# Side-chain replacements in a nanobody against a nucleotide pyrophosphohydrolase

The target was a nucleotide pyrophosphohydrolase from Candidatus Thermoplasmatota.

Target sequence: MRISEAQRLIREMYFQRDRARGLLGTYLWFIEEVGELAEAMREGEGMEEEFADVLAWLLSLANLVGVDVEGAFLSKYYDKAPGRS

Starting nanobody, numbered sequentially: QVQLVESGGGLVQAGGSLRLSCAASGRGFSRYNIAWFRQAPGKEREFVAAVRRDGSTEYADSVKGRFTISRDNAKNTVFLQMNSLKPEDTAVYYCAAIGPYAPTFSEFFADYWGQGTQVTVSS

Structure prediction before any mutation:
């Protein structure tokens, strides 16, 4: 699955709720999810679910502000990736 | 991921009492506000009561003074004590997990739902 496909899936599932909650509330919940990932890493358990949650909330934020995450990532990092000429 | 299971429904005479439980499993229960909704036959689902993760509560006007919501985060459980029951309280009761930054206790913001428990109040 491409990042753009995941972002579209998250938009289809959550955009209307995220928009009604607002950018600030969505951002605050994202920060808490990052904290949950940190706790899972310290405990050595549950990291897979928390990585997925953090990614999903990041994509929700990107949808609210109109950022294409895959495009932004490629624009910033593709020419700097190892093995790239 | 939070899974919710309601219990404690049943048949009771008007003026009686019931105590509903919403037991949660999975990670993150303590981060959610928990709300009870109900749906009577032929009606839309309506808000009943909520308890926020900080312990504060909110009630629909129709149940204030009769219903009490509480939570026990150590047991991942929310309770709805229903006293002075009336026939109009007859409905399927659902618990729902709503993120703390939702602007209202609306079913629109519910992330997770239980399957419901029937409450029937006979006259």

All structures and binding changes described here were predicted by computation, not observed in experiments.

## Round 1: Gly28→Lys

Replacing Gly28 in the binder's CDR1 with lysine gave a predicted gain. Glycine had made no persistent contact, whereas lysine formed salt bridges with the target's Glu33, Glu50 and Asp53 and lay against Glu36. A long, positive side chain probably suited this acidic cluster. Elsewhere, a backbone hydrogen bond to target Arg17 shifted from binder Ala110 to Phe108, and binder Phe109 also met Arg17. This design became the baseline.

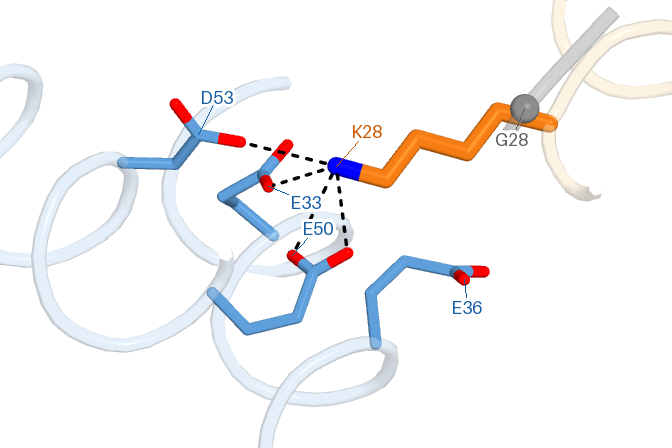
Gly28→Lys, with the old residue in gray, the new one in orange and the target's Glu33, Glu36, Glu50 and Asp53 in blue. Each close-up shows one of several predicted models, with close polar atoms joined by dashes; the description keeps to bonds found in a majority of the models.

## Round 2: Tyr101→Gln

Tyr101→Gln, in CDR3, was strongly disfavored by the calculation. The tyrosine had rested against the target's Arg21, Gly25, Leu28, Trp29 and Glu32, hydrogen-bonding to the last. With glutamine, the binder could not be placed reliably. Glutamine can form hydrogen bonds, but presumably could not replace the ring's broad surface.

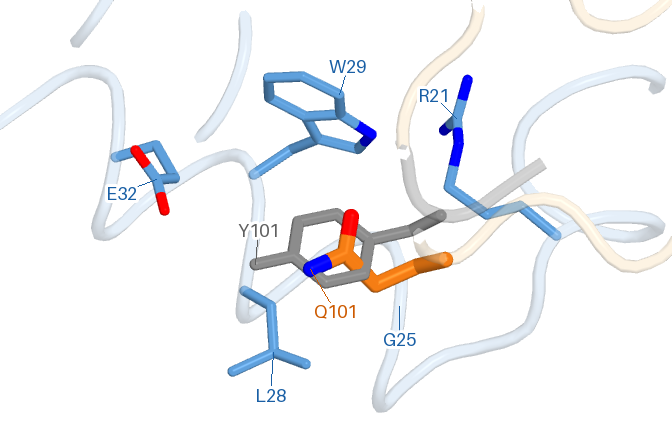
Tyr101→Gln beside target Arg21, Gly25, Leu28, Trp29 and Glu32.

## Round 3: Pro103→Trp

A large predicted loss followed Pro103→Trp in CDR3. Proline had only grazed the target's Ala20 and Arg21, and the variant gave no dependable complex. Such light contact did not explain the loss, though proline may have helped shape the loop.

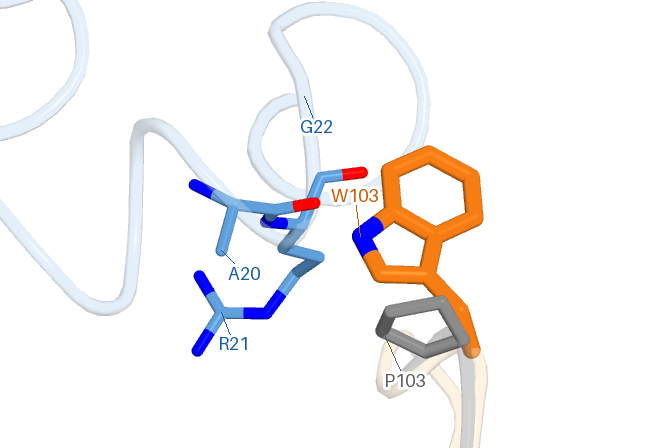
Pro103→Trp, laid onto the earlier design's pose, near target Ala20, Arg21 and Gly22.

## Round 4: Arg31→Leu and Asp111→Arg

Together, Arg31→Leu in CDR1 and Asp111→Arg in CDR3 ranked far worse, leaving the binding geometry uncertain. Arg31 had lain against target Trp29 and formed salt bridges with Glu32, Glu33 and Glu36, while Asp111 had paired with target Arg17. One replacement removed a complementary charge and the other reversed one, so either could have been responsible.

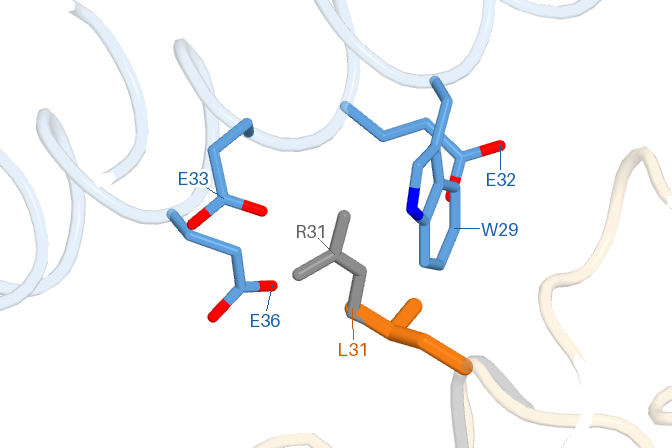
Arg31→Leu, superimposed on the earlier pose, with target Trp29, Glu32, Glu33 and Glu36.

## Round 5: Tyr101→Val and Phe109→Arg

The CDR3 pair Tyr101→Val and Phe109→Arg was predicted to be highly deleterious. No convincing arrangement emerged without the tyrosine ring beside target Trp29 and the phenylalanine ring against target Arg17 and Ala20. Valine offered less surface and arginine risked repulsion, but this round could not separate their effects.

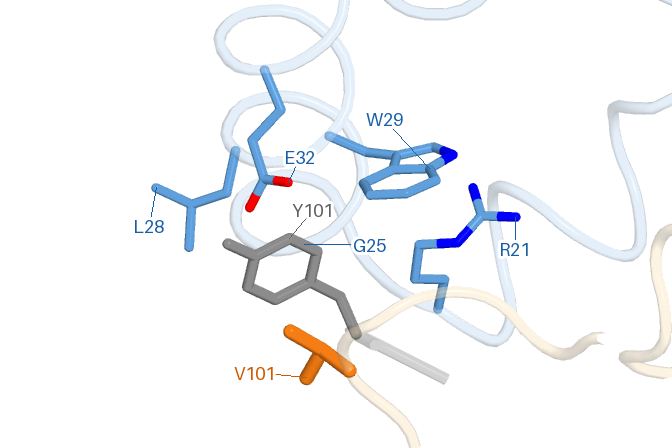
Tyr101→Val, overlaid on the earlier pose, among target Arg21, Gly25, Leu28, Trp29 and Glu32.

## Round 6: Gly99→Gln and Phe108→Tyr

Combining Gly99→Gln and Phe108→Tyr in CDR3 was predicted to be neutral. Where glycine had just brushed target Trp29, glutamine reached Trp29 and Trp57 and hydrogen-bonded to Arg21. Tyr108 stayed against target Arg17 but lacked the phenylalanine's contact with Gln16 and its backbone hydrogen bond to Arg17. These changes may have offset each other, and neither replacement was kept.

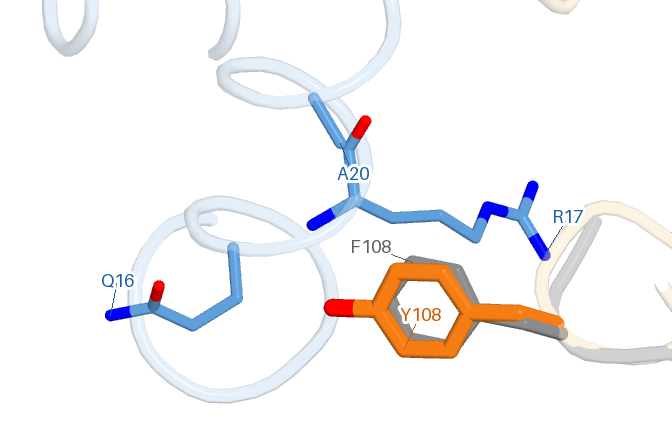
Phe108→Tyr next to target Gln16, Arg17 and Ala20.

## Round 7: Phe109→Arg

On its own, Phe109→Arg was expected to hurt severely, and the binder's position became unclear. It put a positive charge where a nonpolar ring had met the target's Arg17 and Ala20, plausibly a poor match for this basic patch. This replacement alone could therefore have accounted for the loss in round 5.

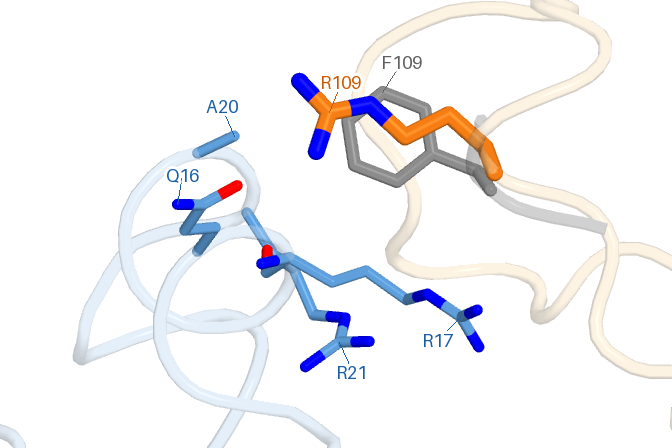
Phe109→Arg, placed on the earlier pose, with target Gln16, Arg17, Ala20 and Arg21.

## Round 8: Pro103→Ala and Phe108→Leu

The calculation strongly disfavored Pro103→Ala with Phe108→Leu, yielding no trustworthy complex. Phe108 had covered the target's Gln16 and Arg17, while Pro103 had sat at the edge of the interface. Losing the flat ring, loosening CDR3 or both might have been the cause.

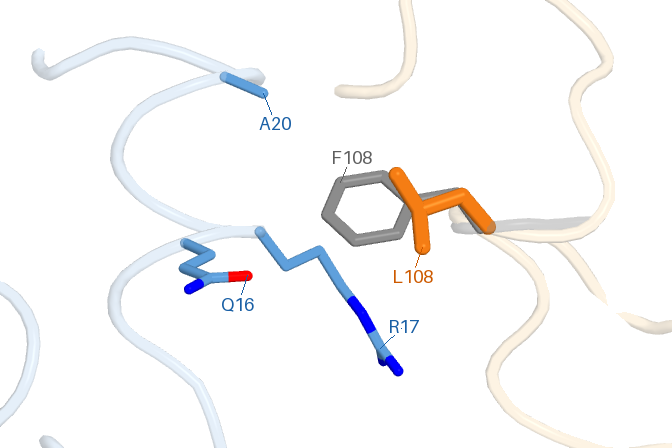
Phe108→Leu, mapped onto the earlier pose, near target Gln16, Arg17 and Ala20.

## Round 9: Arg53→Gln

Arg53→Gln in CDR2 brought a large predicted loss. The arginine had formed a salt bridge with target Glu32, and the variant could not be positioned with confidence. Since glutamine is polar but shorter and uncharged, the site seemed to need charge, reach or both.

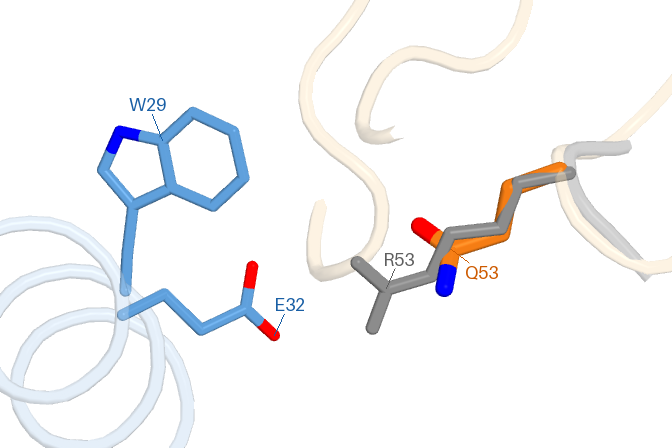
Arg53→Gln beside target Trp29 and Glu32.

## Round 10: Ala110→Tyr

With Ala110→Tyr in CDR3, the design ranked far worse. Alanine had made only marginal contact with target Arg17, and no reliable binding geometry was found for tyrosine. The contacts offered no explanation, although the added bulk might have disturbed the loop.

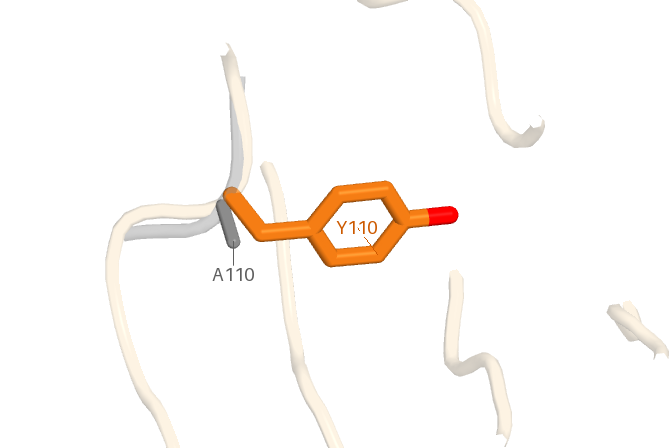
Ala110→Tyr, laid onto the earlier pose, with no target residue close enough to be drawn.

## Round 11: Tyr101→Phe

Tyr101→Phe was predicted to be deleterious, though less so than glutamine at this position. The ring still met the target's Gly25, Leu28, Trp29 and Glu32, but the hydrogen bond to Glu32 and the contact with Arg21 disappeared. Both the ring and its hydroxyl therefore appeared to contribute.

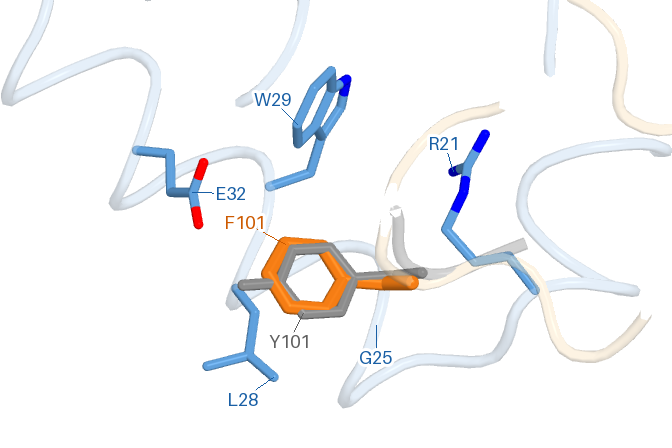
Tyr101→Phe among target Arg21, Gly25, Leu28, Trp29 and Glu32.

## Round 12: Gly99→Ile

Gly99→Ile was favored by the calculation. In place of glycine's glancing contact with target Trp29, isoleucine nestled against Arg21, Trp29 and Trp57. Its branched hydrocarbon probably filled vacant space beside the indole rings. It joined Lys28 in the baseline.

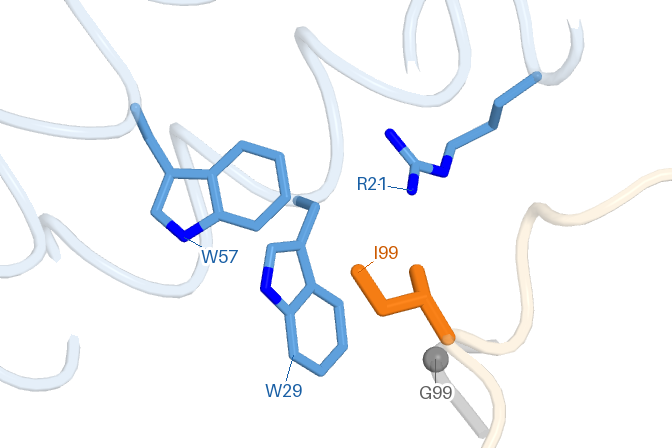
Gly99→Ile with target Arg21, Trp29 and Trp57.

## Round 13: Lys28→His and Tyr101→Trp

Lys28→His and Tyr101→Trp were together expected to hurt. In this baseline's model, Lys28 lay against target Glu36 without its earlier salt bridges; histidine kept that contact and added a hydrogen bond. Trp101 retained the target's Gly25, Leu28 and Trp29 but lost Arg21 and Glu32, including the hydrogen bond. That echoed round 11, although histidine's weaker charge could also have mattered.

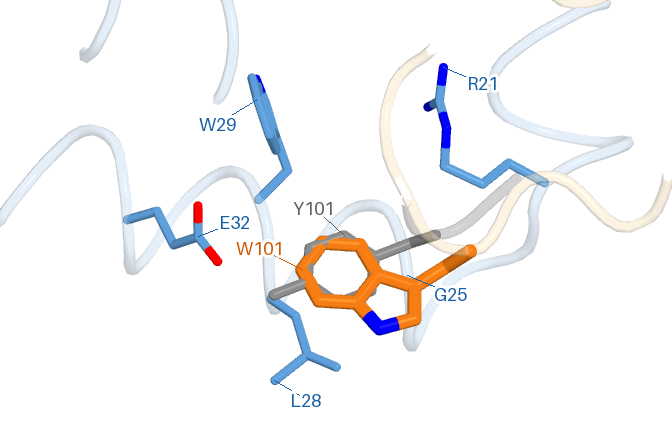
Tyr101→Trp beside target Arg21, Gly25, Leu28, Trp29 and Glu32.

## Round 14: Thr104→Ser

Thr104→Ser in CDR3 ranked about level with the baseline and was not adopted. Neither residue made lasting contact with the target, so removing a methyl group apparently mattered little.

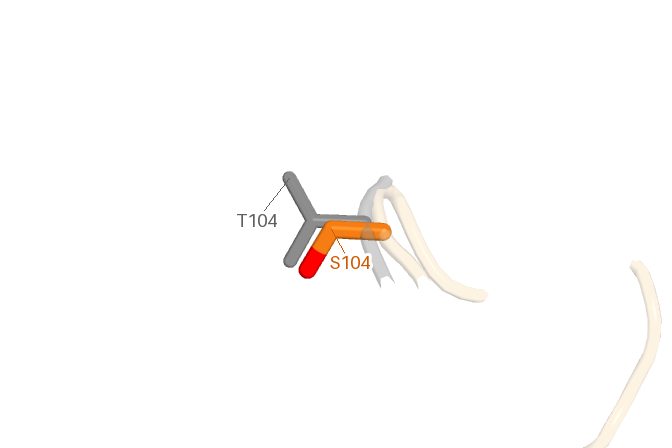
Thr104→Ser, with no target residue near enough to be shown.

## Round 15: Thr104→Ser and Asp111→Glu

Pairing Thr104→Ser with Asp111→Glu produced a predicted gain. Ser104 again stayed clear of the target. Aspartate had formed a salt bridge with target Arg17 alone, whereas the longer glutamate lay along Arg17 and paired with both it and Arg21. Binder Tyr101 meanwhile lost contact with Arg21. Because serine alone had been neutral, the gain probably came from glutamate. Both replacements entered the baseline.

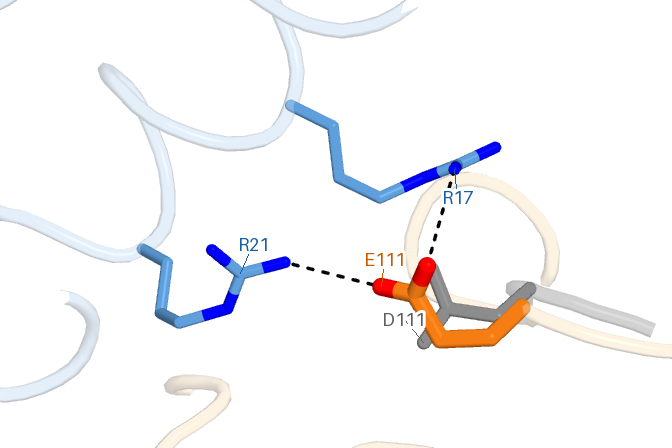
Asp111→Glu with target Arg17 and Arg21.

## Round 16: Ile99→Trp

Ile99→Trp was strongly disfavored, and isoleucine was retained. Tryptophan kept the contacts with target Arg21, Trp29 and Trp57 and also reached Arg17. However, binder Phe109 lost contact with Arg21, and binder Glu111 lost both its close contact and its salt bridge with Arg17. The larger ring seemed to crowd out its neighbors' interactions.

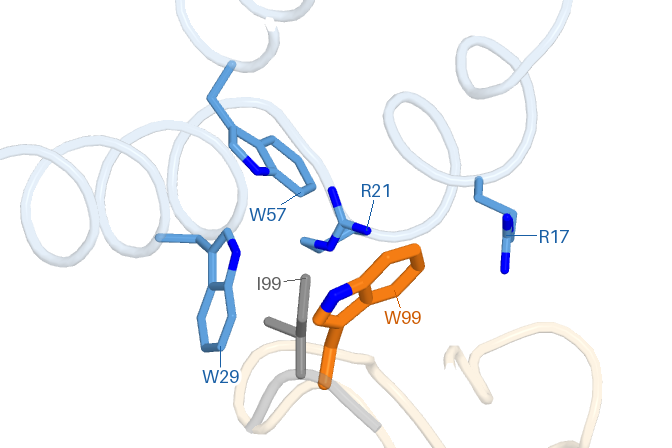
Ile99→Trp among target Arg17, Arg21, Trp29 and Trp57.

## The final design

The best design, from round 15, carried Gly28→Lys, Gly99→Ile, Thr104→Ser and Asp111→Glu. It ranked far better than the starting nanobody, and its interface was predicted with moderate confidence.

Final sequence: QVQLVESGGGLVQAGGSLRLSCAASGRKFSRYNIAWFRQAPGKEREFVAAVRRDGSTEYADSVKGRFTISRDNAKNTVFLQMNSLKPEDTAVYYCAAIIPYAPSFSEFFAEYWGQGTQVTVSS

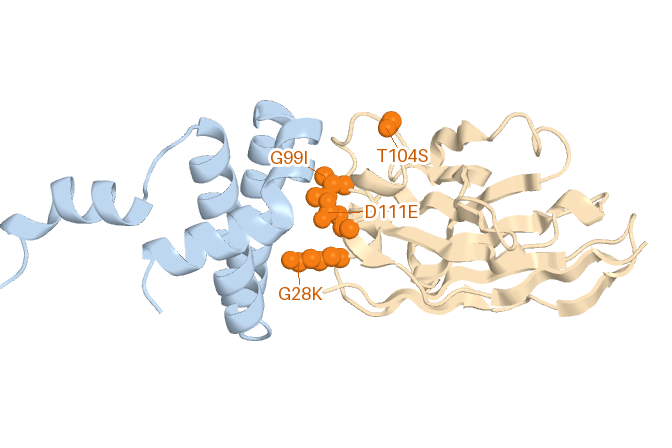
The final complex, with the target in pale blue, the binder in pale orange and the side chains that differ from the start as orange spheres.

## What the target wants from a binder

The predictions favored long, positive side chains facing the target's acidic patch of Glu32, Glu33, Glu36, Glu50 and Asp53. Binder Lys28 and Arg53 had direct support, while Arg27 and Arg31 also formed modelled salt bridges. In the final model, Lys28 again paired with Glu33, Glu50 and Asp53.

Around target Trp29, the calculation preferred a close nonpolar fit: isoleucine at binder position 99, and tyrosine at 101 with its hydroxyl available to target Glu32. Binder Tyr32 and Pro100 also met Trp29 but were not varied.

Along the target's Gln16, Arg17, Ala20 and Arg21, the favored arrangement had phenylalanines at binder positions 108 and 109 and a glutamate at 111 that reached both arginines.

The predictions argued against tryptophan at 99, arginine at 109, and giving up Arg53 or Tyr101. They also disfavored bulky rings in place of Pro103 or Ala110, even though these residues had little direct contact with the target in the models on which they were tested.